Designing a minibinder for a Chloroflexota SCP2 domain-containing protein

This site mixes oily and charged chemistry. Hydrophobic side chains from a helix and neighbouring strands lie beside acidic loops and the backbone of a strand. A binder has to cover the oily parts while leaving polar groups a partner or access to water. The target is an SCP2 domain-containing protein from Chloroflexota, possibly just one domain of it, and the binder has 91 residues.

Target sequence: MVTVTERAAQLLKEIQEGQEESAGKVVRLVSRGDRFEFAFDERREDDQVIQSGDTDVLLVGTDVSELLGDATIDSQDTPTGPRFTLSTQGESPA

Starting binder: SEIEALVEANLKIIRKEAMAIAAEQGSEEGIERADVMFEEFERQLRRKVRRKEREMGEGSPGLRADVEEIIKRSARITYALVGANLPLNSQ

Computed backbone of the complex, before any changes:
Amino acid sequence: MVTVTERAAQLLKEIQEGQEESAGKVVRLVSRGDRFEFAFDERREDDQVIQSGDTDVLLVGTDVSELLGDATIDSQDTPTGPRFTLSTQGESPA
Amino acid sequence: SEIEALVEANLKIIRKEAMAIAAEQGSEEGIERADVMFEEFERQLRRKVRRKEREMGEGSPGLRADVEEIIKRSARITYALVGANLPLNSQ
């Protein structure tokens, strides 16, 4: 199951509010080879939908959710602003 | 105009930083992705600025400060999205 921290959820919400041409779309976590990225997409029937308050902030398809297992999306402040991080509990390094 | 000059100066800075973030990822796909994202960012930023100018009126007190805030928030979002190329655990 994918979890999003309060801090990351606020950043996602801020991103969605800033995307005028993507009205009605939500950020989706997508798999690209060994990496995961964000895209804007429409909600699908089998999505895991993560909310902050009454706002949808992240969509995760069943295939990506199963691939990640227990995973957490957080954000971290850096000199150039906040950056997303992804932590998994599966076969992580010891 | 003063507002146009402000936007242009900030776009140069933001583009340079966005490409630096993408370059840290070390892939041609990441660079192309960032370039496409910056083009969309620029279009949206200019639209937001034009809307603000229409709402407040050109030359209105406080317009420059509001545009600066729009630019700052937009840049923050762009850097976060460009940097969101997240590896699986490994290495």

All structures and binding effects here are predicted by computer, not measured at the bench. Each mutant is built from, and compared with, the best design so far, called the template. Every replacement is in the binder.

1. L81M replaces a leucine in the binder's third helix that rests against target Ile15 and Phe38. How does it affect predicted binding? Very negatively, and the template stays. The mutant cannot be placed reliably on the target, so its contacts are unknown. Methionine is also hydrophobic, which suggests that leucine's branched shape matters here.

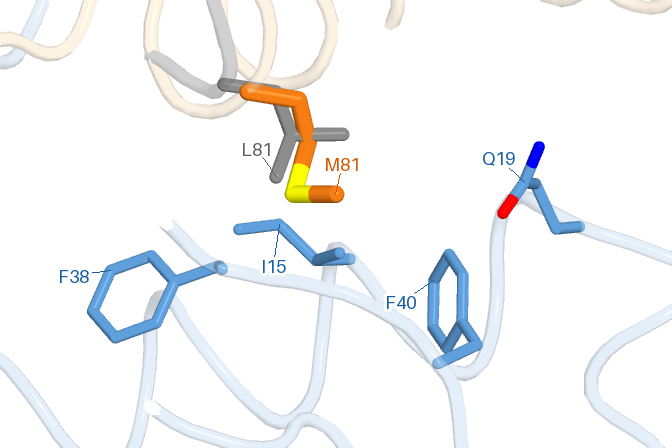
L81M near target Ile15, Gln19, Phe38 and Phe40, with the old side chain gray, the new one orange and target residues blue. These views use one predicted model apiece and draw its polar contacts as dashes; the discussion ignores those that don't recur across predictions.

2. A84G removes the methyl group of a loop alanine that touches target Phe38. Is this mutant worth synthesizing for tighter binding? No, it is predicted to bind far worse. Glycine only grazes the target, and binder Asn85 loses its backbone hydrogen bond to target Arg35 and its contact with Glu37. A more flexible loop may hold the adjoining strand less securely.

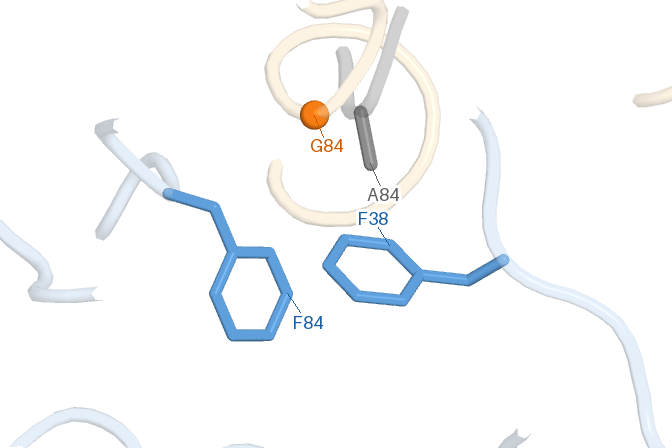
A84G with target Phe38 and Phe84.

3. L86W alters the binder's short strand, where leucine pairs its backbone with target Phe36 and contacts target Phe84, Thr85 and Leu86. Is it predicted to be favourable or unfavourable? Favourable, and this mutant becomes the template. Tryptophan keeps those interactions and also lies against target Phe36 and Phe38. Its broad ring probably fills this aromatic hollow more completely.

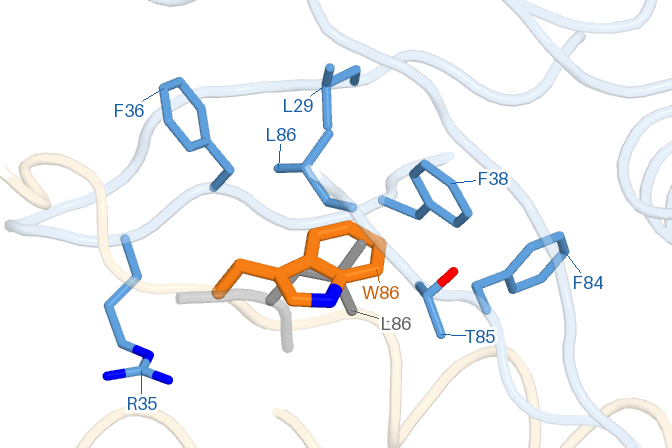
L86W among target Leu29, Arg35, Phe36, Phe38, Phe84, Thr85 and Leu86.

4. D35K and F41L change residues in the binder's second helix, neither in steady contact with the target. Is the mutant predicted to improve on the template? No, it is a step backward and is dropped. The new residues also stay clear of the target, but the binder shifts, losing the salt bridge from its Arg33 to target Glu37 and forming one from its Glu28 to target Arg83. The effect seems indirect, perhaps through the binder's own fold, and either replacement could be responsible.

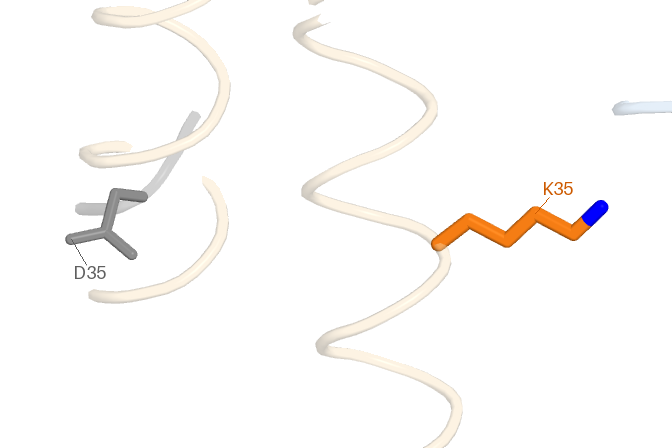
D35K, with the old binder laid onto the new pose and no target residue close enough to draw.

5. E29K and R33K put lysines into the second helix. Binder Glu29 has no lasting target contact, while binder Arg33 leans on target Glu37 and forms a salt bridge with it. Does the modelled binder hold on any differently? Yes, much more weakly, so the template stands. Neither lysine engages the target steadily. Lysine may lack the reach and hydrogen-bonding geometry of arginine, though the charge reversal at position 29 could also contribute.

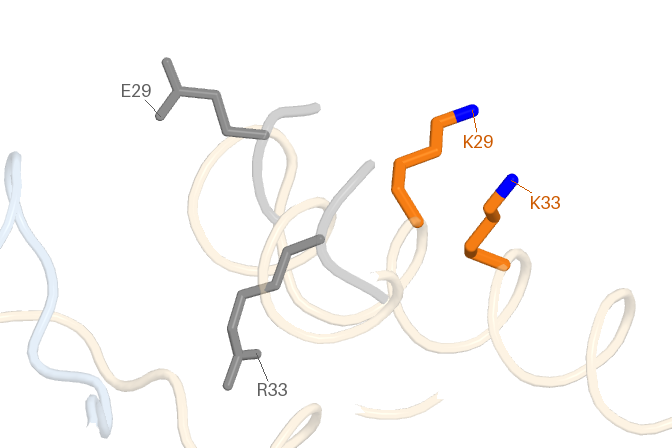
R33K and E29K, with the old binder laid onto the new pose and no target residue near enough to show.

6. Q44N shortens a second-helix glutamine that, in this template, only brushes target Gly18 and Gln19. What happens to predicted binding? Very little, and glutamine is kept. Asparagine settles against target Glu21. Either amide seems acceptable beside this polar loop.

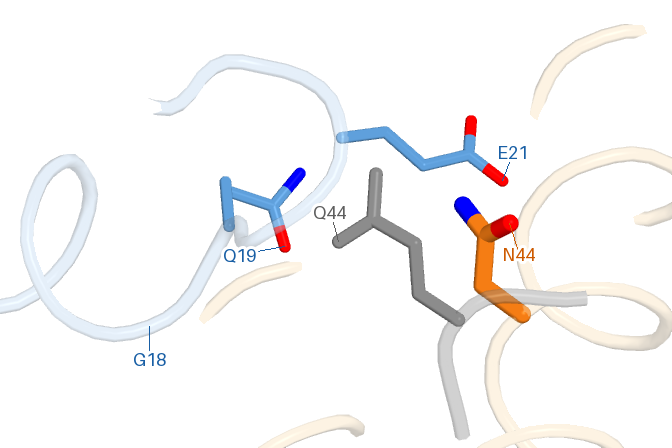
Q44N with target Gly18, Gln19 and Glu21.

7. L81E puts an acid in place of the leucine that now contacts target Ile15, Phe38 and Phe40. Would it be worth making for a tighter binder? No, the prediction is far worse, and leucine stays. No dependable bound arrangement emerges. Burying a charge among oily groups is costly, but methionine fares badly too, so the site probably demands the right shape as well as hydrophobicity.

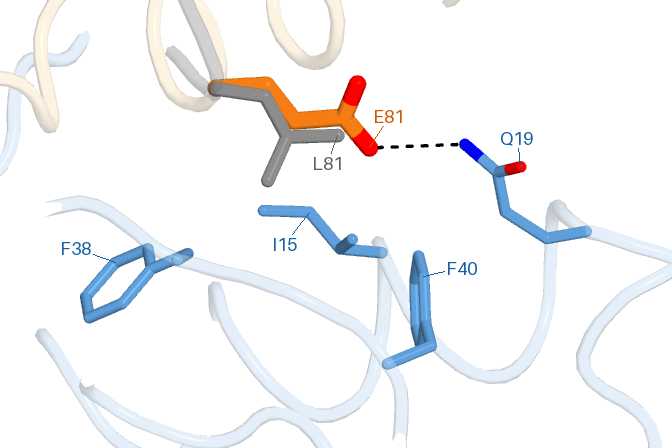
L81E beside target Ile15, Gln19, Phe38 and Phe40.

8. N85S and L88F come together. Binder Asn85 hydrogen-bonds to target Arg35 and Glu37, while binder Leu88 pairs its backbone with target Asp34 and touches Asp34, Arg35 and Phe36. Is the pair favourable or unfavourable for computed binding? Favourable, and both enter the template. Serine keeps the hydrogen bonding to Arg35. Phenylalanine retains leucine's contacts and extends to target Ser31 and Leu67. The wider coverage is a plausible explanation, but neither replacement is tested alone.

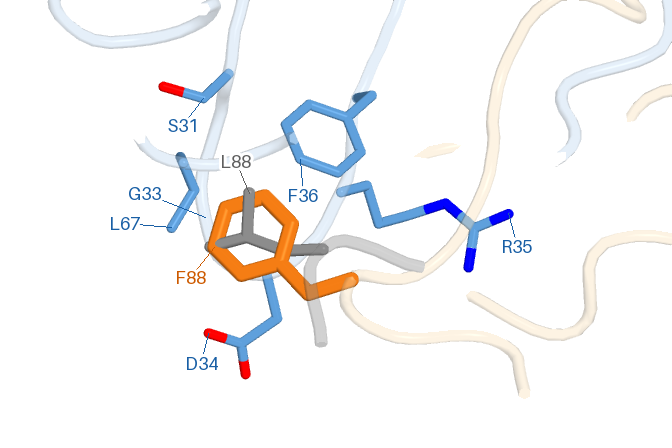
L88F with target Ser31, Gly33, Asp34, Arg35, Phe36 and Leu67.

9. K48P replaces a second-helix lysine that hydrogen-bonds to the backbone of target Gly18 and lies along Glu20. Does the prediction put this mutant ahead of the template? No, it falls behind and is set aside. Proline still touches Glu20, but the bond to Gly18 goes, as does one from binder Gln44 to target Gln19. Proline cannot donate a hydrogen bond and may also distort the helix.

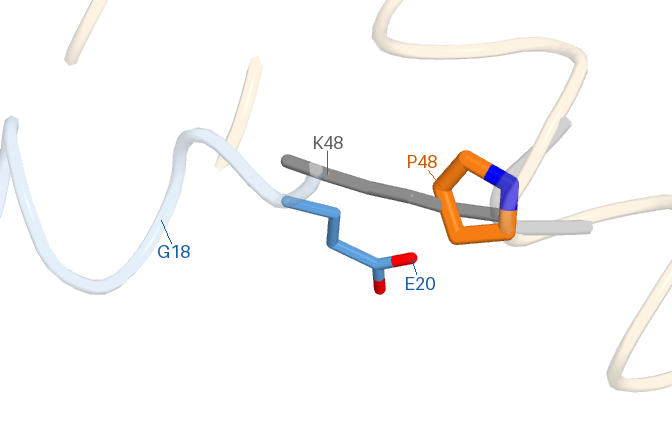
K48P with target Gly18 and Glu20.

10. E24D and Y79D introduce aspartates into the first and third helices. Binder Glu24 has no steady target contact in this template, and binder Tyr79 rests on target Thr80. Does the predicted grip change? Not really, so neither is adopted. Binder Asp24 makes no lasting contact, and Asp79 just skims target Thr80 and Arg83. The tyrosine contact appears dispensable, unless the two replacements offset each other.

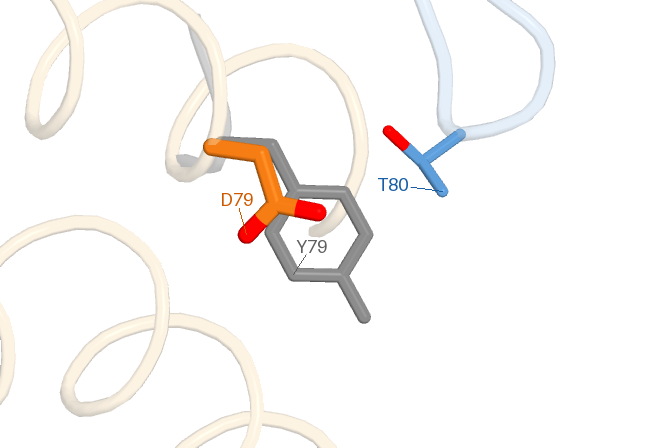
Y79D with target Thr80.

11. R33V and Y79F both remove polar groups. Binder Arg33 forms a salt bridge with target Glu37 and hydrogen-bonds to the backbone of target Phe38, while binder Tyr79 touches target Thr80. How does predicted binding respond? Negatively, and the template is unchanged. Valine makes only a glancing contact with target Arg32, as phenylalanine does with target Thr80 and Arg83. Binder Ala84 also loses its backbone pairing with Phe38. Both mutants lacking Arg33 fare poorly, which points to the arginine, although each carries a second replacement.

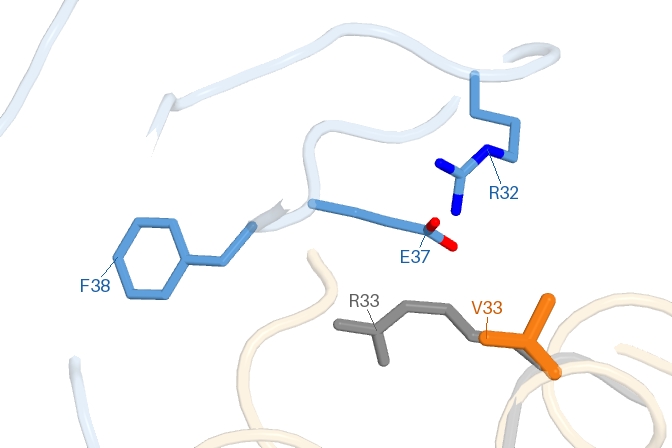
R33V with target Arg32, Glu37 and Phe38.

12. A84V enlarges the loop alanine, which touches target Phe38 and pairs with its backbone. Is this one worth synthesizing for tighter binding? No, it is predicted to bind worse, so alanine remains. Valine contacts target Glu37, Phe38 and Phe84, but the backbone bond is lost and binder Leu81 leaves target Phe40. With glycine also disfavoured, a methyl group seems enough to steady the loop without crowding the strand.

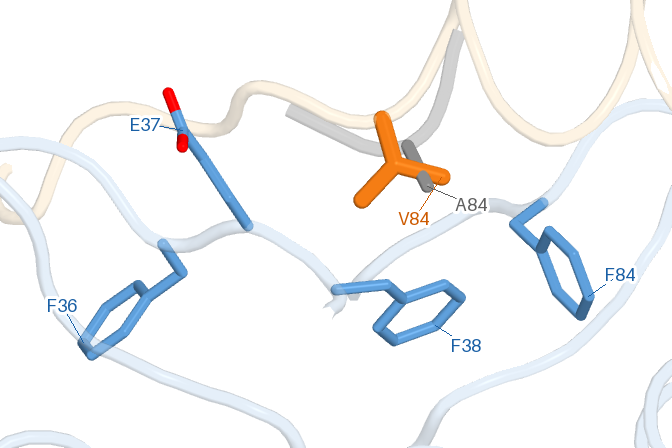
A84V with target Phe36, Glu37, Phe38 and Phe84.

13. I77H replaces a third-helix isoleucine lying against target Glu14 and Ile15. Do the calculations find it favourable or unfavourable? Favourable, and histidine joins the template. It touches the same residues, while binder Arg76 loses its salt bridge to Glu14. The contacts do not explain the gain, though a polar ring may suit this partly acidic, partly oily spot.

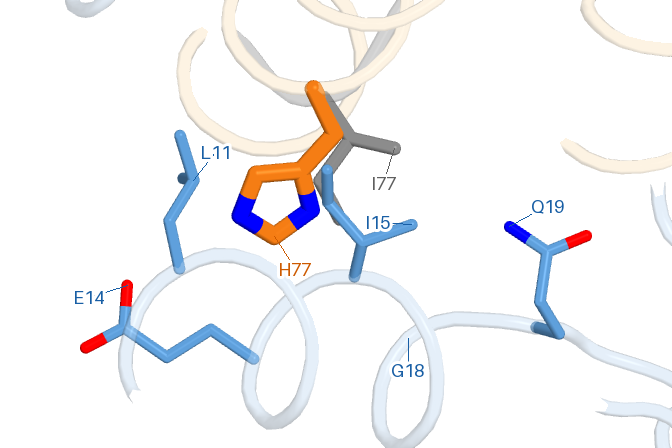
I77H with target Leu11, Glu14, Ile15, Gly18 and Gln19.

14. S85L replaces the strand serine, which in this template hydrogen-bonds to target Arg35 and Glu37. Is an improvement predicted? No, this is a step back, and serine is retained. Leucine lies against both residues without those bonds, and binder Arg33 and Ala84 lose their bonds to the backbone of target Phe38. These charged neighbours probably suit a small polar side chain, such as serine or the original asparagine.

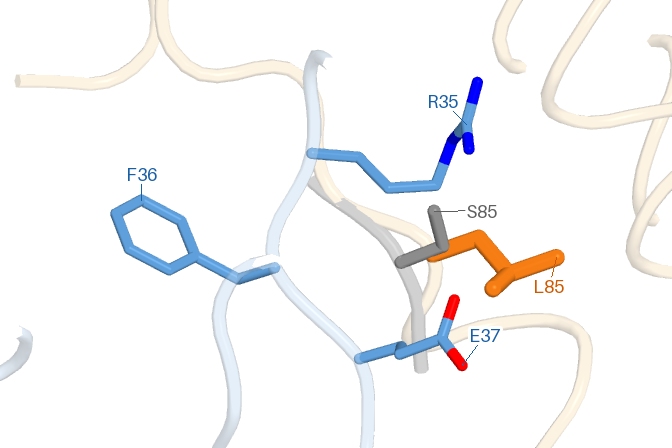
S85L with target Arg35, Phe36 and Glu37.

15. R51N is combined with A84V. Binder Arg51 forms a salt bridge with target Glu20, and binder Ala84 pairs with the backbone of target Phe38 and touches Phe38 and Phe84. Is the modelled hold any different? Yes, far weaker, and both are discarded. Asparagine hardly reaches Glu20, binder Gln44 also lets go of it, and valine again lacks the backbone bond. The drop exceeds that for A84V alone, suggesting that the salt bridge matters, although the templates differ.

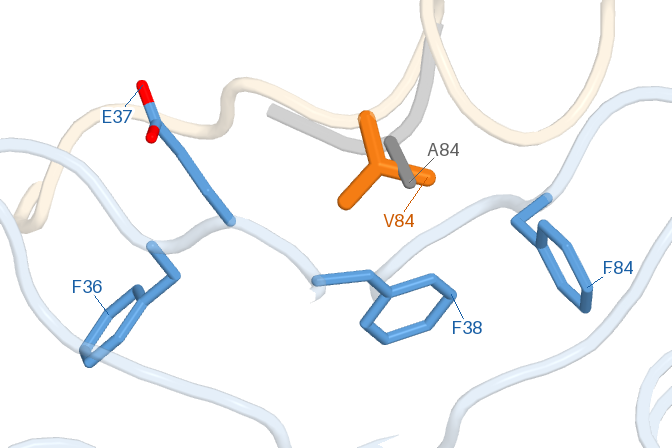
A84V with target Phe36, Glu37, Phe38 and Phe84.

16. E29D shortens a second-helix glutamate that has no steady target contact. What is the predicted effect on binding? Essentially none, so the template stays. Aspartate grazes target Arg32, and binder Ser27 comes to touch target Arg35. Keeping the same charge at a peripheral position probably disturbs little.

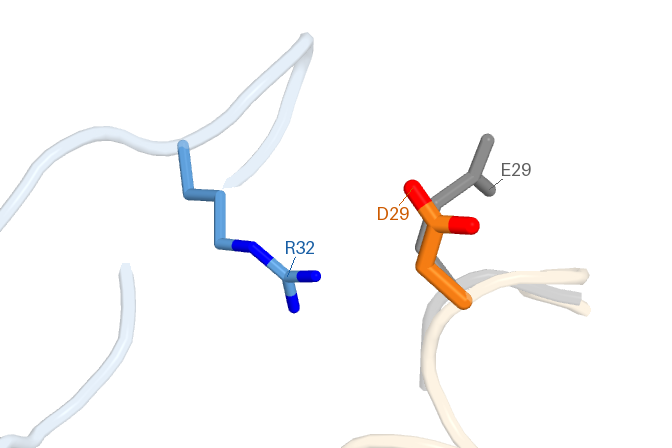
E29D with target Arg32.

The best design overall is the mutant from trial 13, carrying I77H, N85S, L86W and L88F. It is predicted to bind far better than the starting design, and its interface is modelled with confidence.

Final binder: SEIEALVEANLKIIRKEAMAIAAEQGSEEGIERADVMFEEFERQLRRKVRRKEREMGEGSPGLRADVEEIIKRSARHTYALVGASWPFNSQ

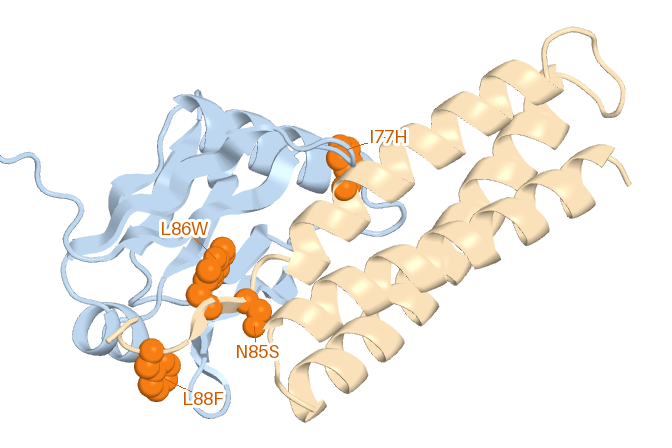
The whole final complex, with the target pale blue, the binder pale orange and side chains that differ from the start as orange spheres.

The predictions favour a binder that pairs its backbone with target Asp34 through Phe38 and covers the hydrophobic surface alongside. Binder position 86 does better with tryptophan, which reaches target Phe36, Phe38 and Phe84. Position 81 prefers leucine against target Ile15, Phe38 and Phe40, and position 84 prefers alanine. A small hydrogen-bonding residue at 85 and phenylalanine at 88 are favoured as a pair, and histidine suits position 77.

Around this core, the predictions favour keeping the binder's positive side chains: Arg33 for target Glu37, and Lys48 and Arg51 for the loop around target Glu20, with the evidence for the arginines coming from double mutants. Binder Arg47 also bridges to target Glu21 but is untested. Positions 24, 44 and 79 appear more tolerant. The replacements to avoid, by these predictions, are methionine or glutamate at 81, glycine or valine at 84, leucine at 85 and proline at 48. Even residues away from the target deserve care, since changing them can shift the modelled pose.